The binder covers a surface of ribosome-binding factor A from a Phycisphaerae bacterium that runs from a partly hydrophobic helical patch, across the edge of a strand, to the nonpolar face of a long helix. It is an 84-residue minibinder with two helices joined by a loop. All structures and binding effects described here are computed predictions, not measurements.

Target sequence: MPSPEATAMSRRTERVSNLIRNTLGPILLAKISDPRFDPVATSITRVEVPEDLLTARVYISVAGDQKNQNKTIKALRHAAGYLQEQMMTRIQLRHTPRLDFQIDQKLKKTMETLNILAEVTEEFRKKQQSTEPHQSPKTTDQ

Starting binder sequence: HNEEEIEEIIEGIIEYLRRNAKHKIEDADSMIENGIDVEFAKDLKEKFTILLKYVEEGEEELRKYLKELIEKIKKYLEEKEKQQ

Modelled complex:
Amino acid sequence: MPSPEATAMSRRTERVSNLIRNTLGPILLAKISDPRFDPVATSITRVEVPEDLLTARVYISVAGDQKNQNKTIKALRHAAGYLQEQMMTRIQLRHTPRLDFQIDQKLKKTMETLNILAEVTEEFRKKQQSTEPHQSPKTTDQ
Amino acid sequence: HNEEEIEEIIEGIIEYLRRNAKHKIEDADSMIENGIDVEFAKDLKEKFTILLKYVEEGEEELRKYLKELIEKIKKYLEEKEKQQ
């Protein structure tokens, strides 16, 4: 059984992590003008904050190929100080944590599979231009 | 062949699409409430709301489609590898 203090600290770090995720999400959509960064293609998947609240690990997913993922993480790391300042103006924490951006490795295989599907699906479309029996994905979207 | 692997890939894709859409909608709502880039945020919200509806209301059909597509692509890639 966890102690009451340990449970309270776990809830506290969870609340701070959620606050950071919810504050940072809109900032990423609105406040980065780096051409290496596409805000629509980028998502914060989770935030981990240790009990001392000095750092926040911000895990991201990036749509697209490995080059896009590498460019995006470099842009975020370059902007980390600026993003910390933007977060500080919106959050009333005694110590605003330093941001440590990382690619979410749990999603890496998923994103790679999606990219392969997109590339090969385009090859299939080009080879089947003369025959189109029906379009299942468009039916479910409509 | 690897039916369990294919099912794990499909589940990962669906969960990613669901979570990503929900987060984008929440972030867009925050921007709208605070008057930040409201037209961009409304467009973003509309697009991801449509995606979320598709994923949640058509999940079984989406799973079936993804399974068929993945199987076709695996066979295509295996045949292409043999030719090289």

Each variant carries one mutation in the binder and is compared with the parent sequence, the best design up to that point.

Q: What is the expected binding outcome of Phe40 to Leu, relative to the parent sequence?

A: Likely much impaired. Phe40, in the binder's second helix, rests against target Val40, and with leucine no reliable binding pose emerges. The smaller side chain may be unable to replace the aromatic ring.

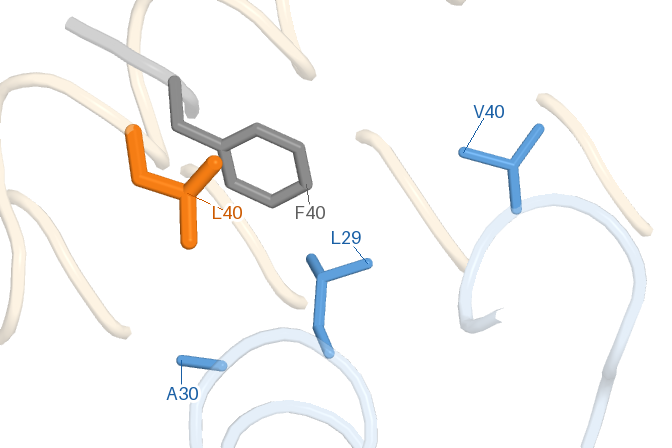
Phe40 to Leu, with the old side chain gray, the new one orange, and target Leu29, Ala30 and Val40 blue. These views use one predicted model apiece and draw its polar contacts as dashes; the text goes by what most predictions agree on, which may be fewer bonds.

Q: Would you expect Lys80 to Val to destabilise the complex?

A: Yes, it is likely destabilised. Lys80, late in the second helix, forms a salt bridge with target Glu123, whereas valine makes no lasting contact. The bridge from binder Asp27 to target Arg21 also disappears, so both losses may contribute.

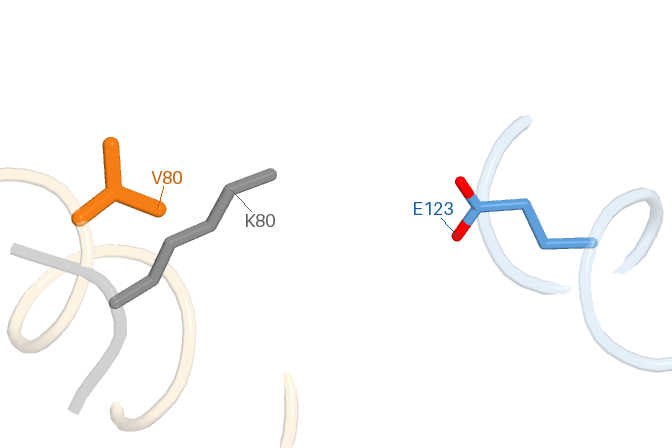
Lys80 to Val, with target Glu123.

Q: Which tag fits the Tyr54 to Asn variant: better, worse or tie?

A: Worse, by a wide predicted margin. Tyr54, in the second helix, has no stable target contact, yet asparagine leaves the binder's placement uncertain. The interface contacts do not explain this.

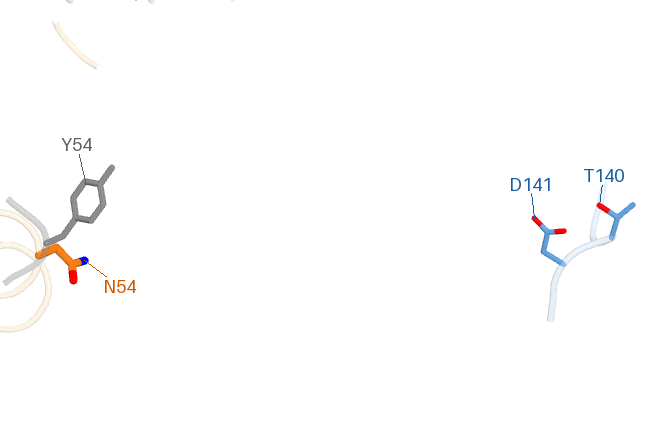
Tyr54 to Asn, with target Thr140 and Asp141.

Q: Briefly, what is the expected effect of Lys24 to Val?

A: It is expected to diminish binding greatly. From the first helix, Lys24 lies against target Val40 and hydrogen-bonds to target Ser43 and the backbone of Pro39 and Thr42. Valine's short, nonpolar side chain cannot make those bonds, which may be why no dependable pose is found.

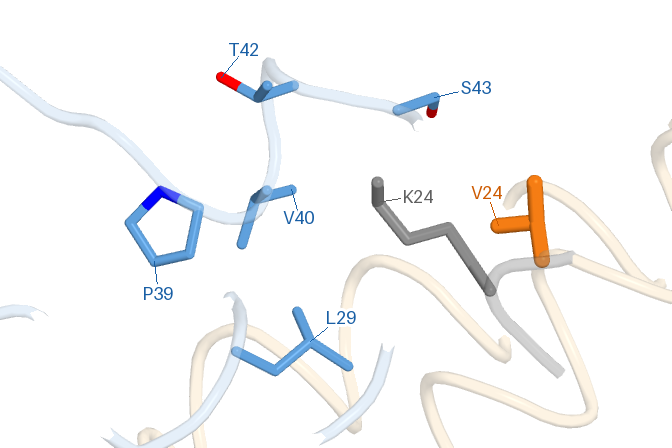
Lys24 to Val, laid onto the parent's pose, with target Pro39, Val40, Thr42 and Ser43.

Q: Which should bind more strongly, the Glu26 to Arg variant or the parent sequence?

A: The variant is predicted to be stronger, and Arg26 is carried forward. Glu26, in the first helix, has no persistent target contact. Arginine sits near target Arg21, a pairing of like charges that hardly explains a gain, but binder Ser30 now meets target Pro26. That contact, or removal of the negative charge, may help.

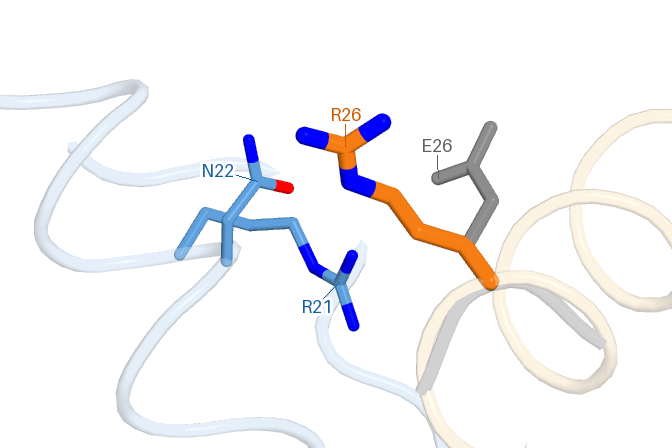
Glu26 to Arg, with target Arg21 and Asn22.

Q: A colleague thinks the Ala28 to Leu variant binds more poorly than the parent sequence. Is that so?

A: Yes, far more poorly in the prediction. Ala28, in the first helix, only grazes target Leu29. Leucine packs against it, but binder Leu44 loses that same partner and binder Phe40 loses target Val40. Although binder Lys24 gains a bond to the backbone of target Pro39, the added bulk seems to displace more useful contacts.

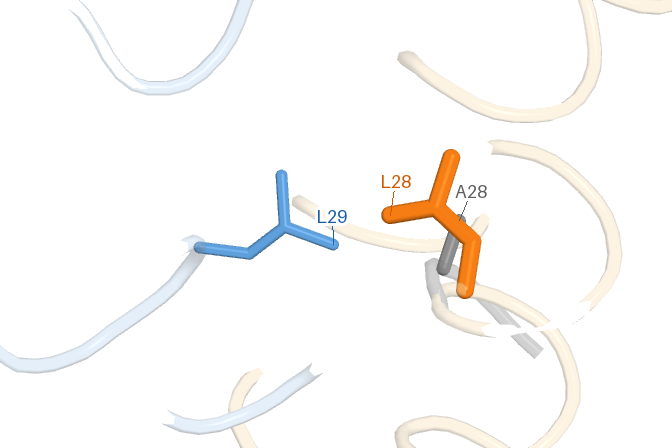
Ala28 to Leu, with target Leu29.

Q: How is binding expected to compare with the parent sequence after Arg26 to Asn?

A: Likely comparable, so Arg26 stays. Asparagine removes the like charge near target Arg21 and just brushes it and Asn22, while binder Lys72 picks up target Phe124. A positive charge therefore seems unnecessary at position 26.

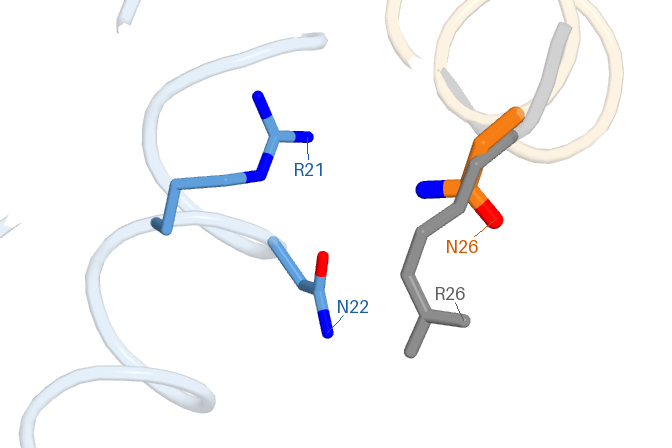
Arg26 to Asn, with target Arg21 and Asn22.

Q: Is Lys24 to Gln likely to destabilise the complex?

A: Yes, severe destabilisation is predicted. In this parent, Lys24 touches target Leu29 and Val40 and bonds to the backbone of Thr42. Glutamine gives no trustworthy pose despite being polar, suggesting that reach or positive charge matters.

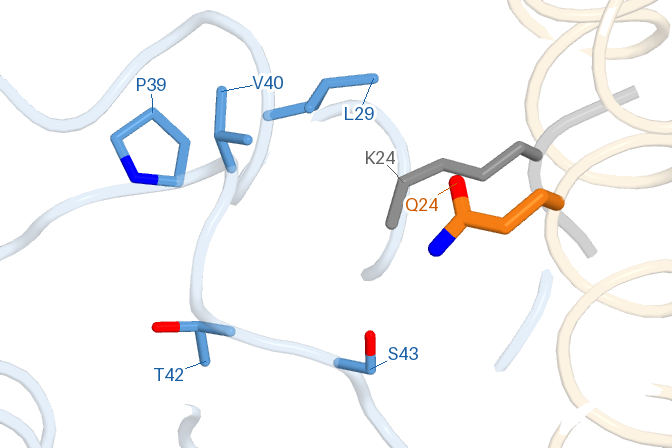
Lys24 to Gln, with target Leu29, Val40 and Thr42.

Q: Is Leu66 to Arg better, worse or a tie?

A: Much worse, as modelled. Leu66, in the second helix, makes no sustained target contact, and the variant has no well-defined pose. Lost contacts cannot account for this, though a charge here might disturb the binder's own packing.

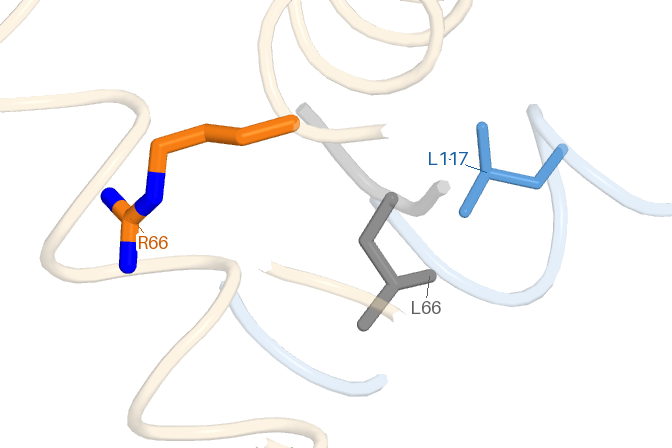
Leu66 to Arg, laid onto the parent's pose, with target Leu117.

Q: What should Ile9 to Val do to binding?

A: It is expected to have little effect, and Ile9 stays. Both side chains reach from the first helix to target Lys109 and Thr113, so isoleucine's extra carbon appears dispensable. Elsewhere, binder Lys72 gains target Phe124 while binder Met31 loses target Pro26.

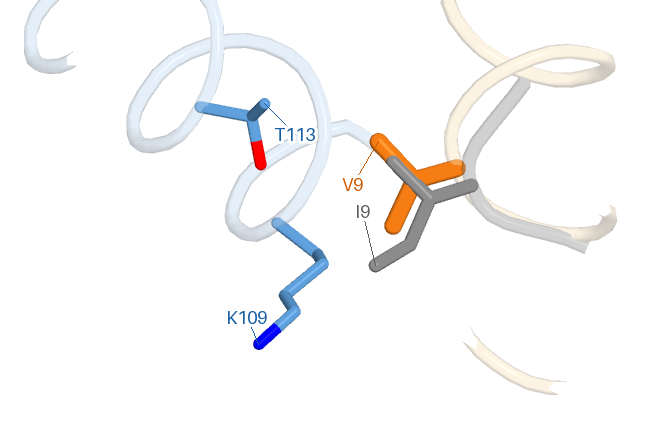
Ile9 to Val, with target Lys109 and Thr113.

Q: Set Leu44 to Phe against the parent sequence: which binds more strongly?

A: The parent is predicted to. Leu44, in the second helix, contacts target Leu29 and Val40. Phenylalanine keeps both and adds target Pro39, and binder Ile13 and Tyr16 gain contacts too. However, binder Lys24 and Phe40 lose target Val40, and binder His23 loses its backbone bond to target Ile44. The larger ring may shift its neighbours out of place.

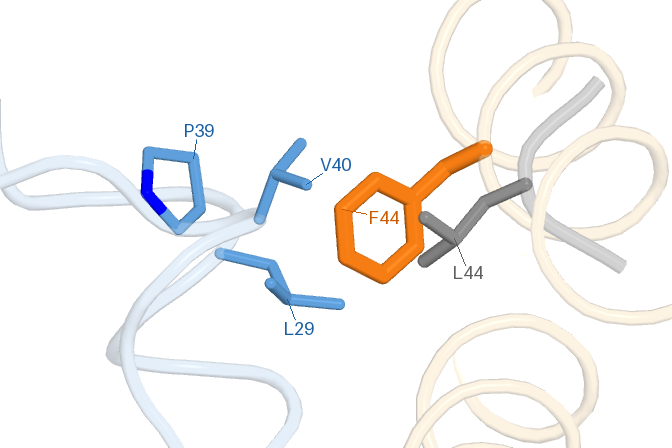
Leu44 to Phe, with target Leu29, Pro39 and Val40.

Q: Would you agree with a colleague that Ser30 to Arg weakens binding?

A: Yes, a large loss is predicted. Ser30, in the first helix, sits against target Pro26, and with arginine the binder cannot be placed reliably. There may be too little room for a long, charged side chain.

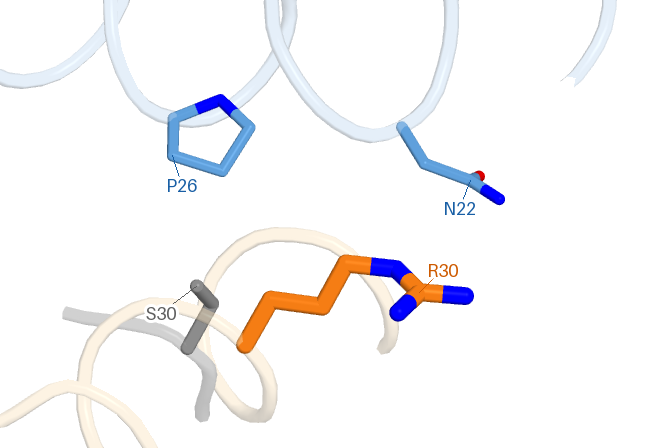
Ser30 to Arg, with target Asn22 and Pro26.

Q: What binding outcome do you expect from Tyr16 to Ser?

A: Likely far weaker than the parent sequence. Tyr16, in the first helix, lies against Met111 and Leu114 on the target's long helix. Serine yields no convincing pose, plausibly because it lacks the ring that covers these nonpolar residues.

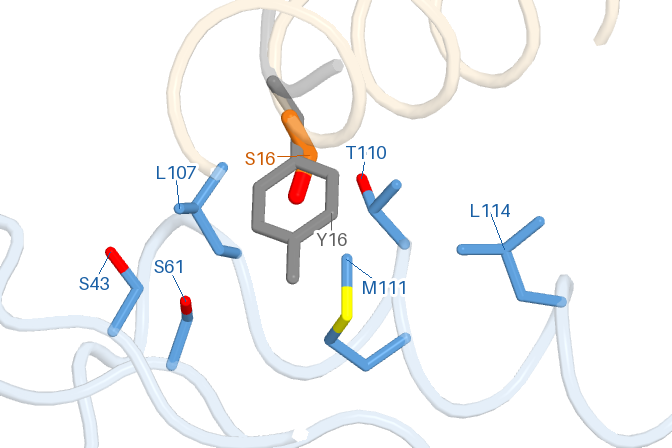
Tyr16 to Ser, with target Leu107, Met111 and Leu114.

Q: Would Ile36 to Trp be expected to destabilise the complex?

A: No, the complex is likely stabilised, and Trp36 joins Arg26 in the parent sequence. Ile36, in the binder's loop, scarcely reaches target Ala30 and Arg90. Tryptophan packs against both, as well as target Pro26, Ile27 and Lys31. Binder Asp27 gains target Leu29, while binder Phe48 loses target Val40. The broad ring probably helps by covering surface that isoleucine leaves open.

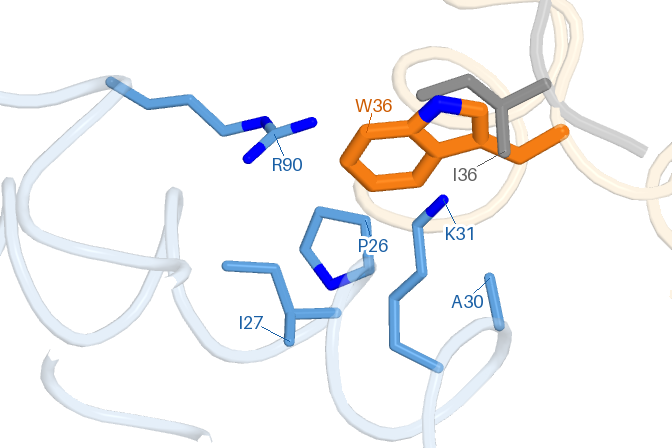
Ile36 to Trp, with target Pro26, Ile27, Ala30, Lys31 and Arg90.

Q: How would you tag Lys24 to Arg: better, worse or tie?

A: A predicted tie, so Lys24 stays. Arginine keeps the hydrogen bonds to target Thr42 and Ser43 and adds bonds to the backbone of Pro39 and Val40. Packing against target Val40 is lost both here and at binder Leu44, perhaps offsetting the gain. Either long, positive side chain seems to serve.

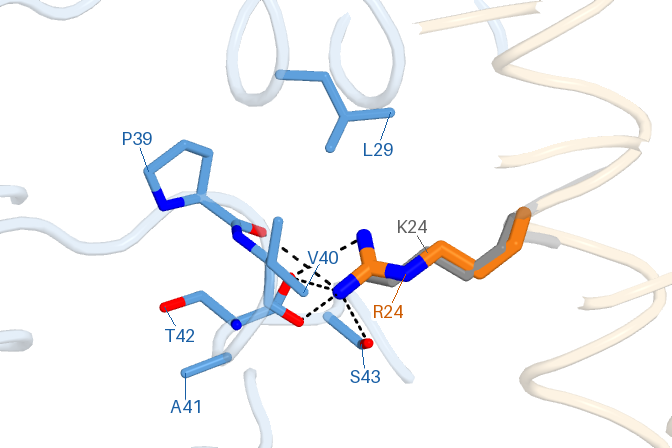
Lys24 to Arg, with target Pro39, Val40, Thr42 and Ser43.

Q: A short answer, please: with Trp36 now in the binder, what should Lys24 to Gln do?

A: It is expected to diminish binding, though less sharply than before. Glutamine gives up lysine's contact with target Val40 and bonds to Thr42 and Ser43, merely skimming target Leu29 and Ser43. Binder Asp27 also loses target Leu29, and binder Leu44 loses target Val40. Polarity alone again seems insufficient.

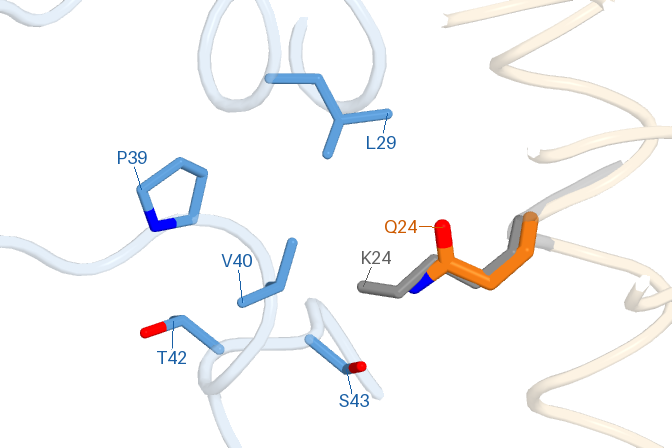
Lys24 to Gln, with target Leu29, Val40, Thr42 and Ser43.

Q: Between the Leu69 to Met variant and the parent sequence, which binds more strongly?

A: Neither; they are predicted to be about equivalent, and Leu69 stays. Both side chains extend from the second helix to target Leu117, which apparently accepts either similarly sized hydrophobic partner.

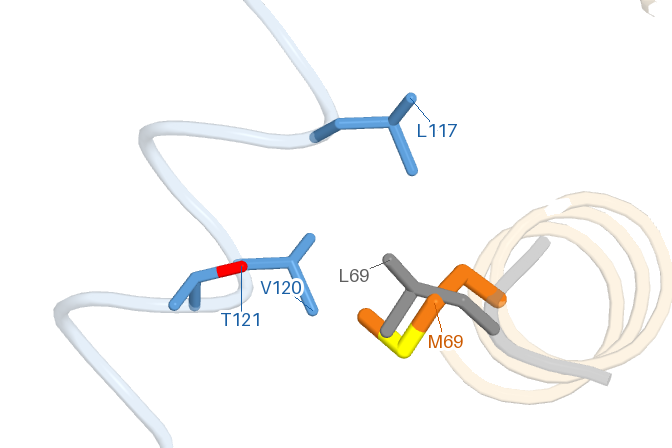
Leu69 to Met, with target Leu117, Val120 and Thr121.

Q: Is it true, as a colleague suggests, that the His23 to Glu variant binds more poorly?

A: Yes, predicted binding is much poorer. His23, in the first helix, leans on target Arg21 and bonds to the backbone of Ile44. Glutamate bonds to target Ser43 instead. Binder Tyr16 loses contacts with target Ser61 and Leu107, and binder Arg26 stops packing against target Asn22. New packing around target Leu29 and Val40 apparently cannot compensate, and the nearby target arginine offers glutamate no salt bridge.

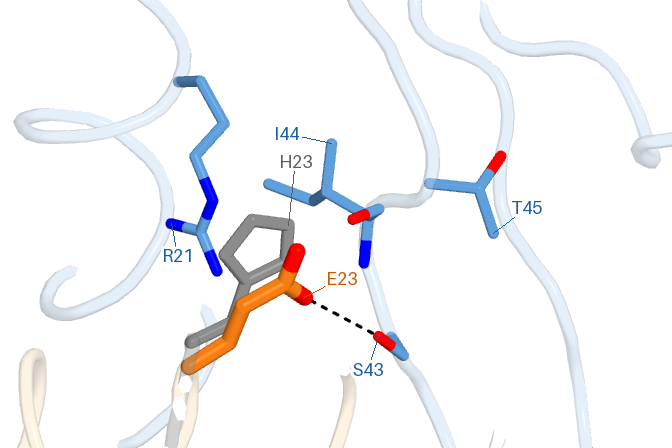
His23 to Glu, with target Arg21, Ser43, Ile44 and Thr45.

The best design overall carries Glu26 to Arg and Ile36 to Trp. It is predicted to bind far better than the starting binder, with a confidently modelled interface.

Final binder sequence: HNEEEIEEIIEGIIEYLRRNAKHKIRDADSMIENGWDVEFAKDLKEKFTILLKYVEEGEEELRKYLKELIEKIKKYLEEKEKQQ

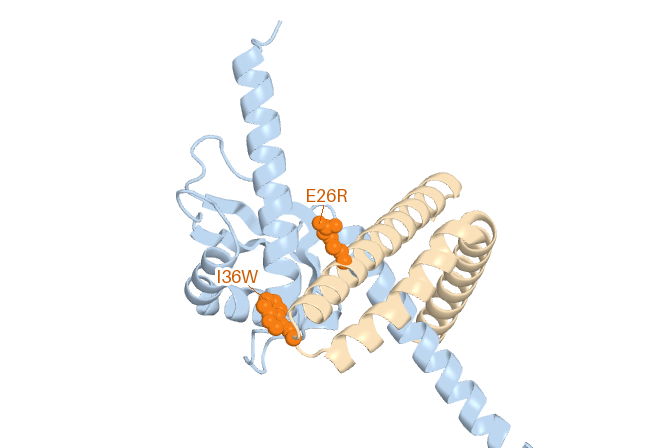
The final complex, with the target pale blue, the binder pale orange, and binder Arg26 and Trp36 as orange spheres.

Against this target, the predictions favor hydrogen bonds to the strand, flanked by hydrophobic packing. At the centre, they favor histidine at binder position 23 and lysine or arginine at 24, bonding to target Thr42, Ser43 and Ile44. Along the target's long helix, they favor keeping binder Tyr16 and nonpolar side chains at positions 9 and 69, where conservative swaps are tolerated. Lysine is preferred to valine at 80, although its salt bridge is absent from the final model.

Around target Pro26, Leu29 and Val40, the predictions favor a broad aromatic ring at binder position 36, together with binder Phe40 and Leu44, and either arginine or asparagine over glutamate at 26. They disfavor added bulk at binder positions 28, 30 and 44, shorter neutral residues at 24, and glutamate at 23. They also favor retaining binder Tyr54 and Leu66, which seem to matter even without a steady hold on the target.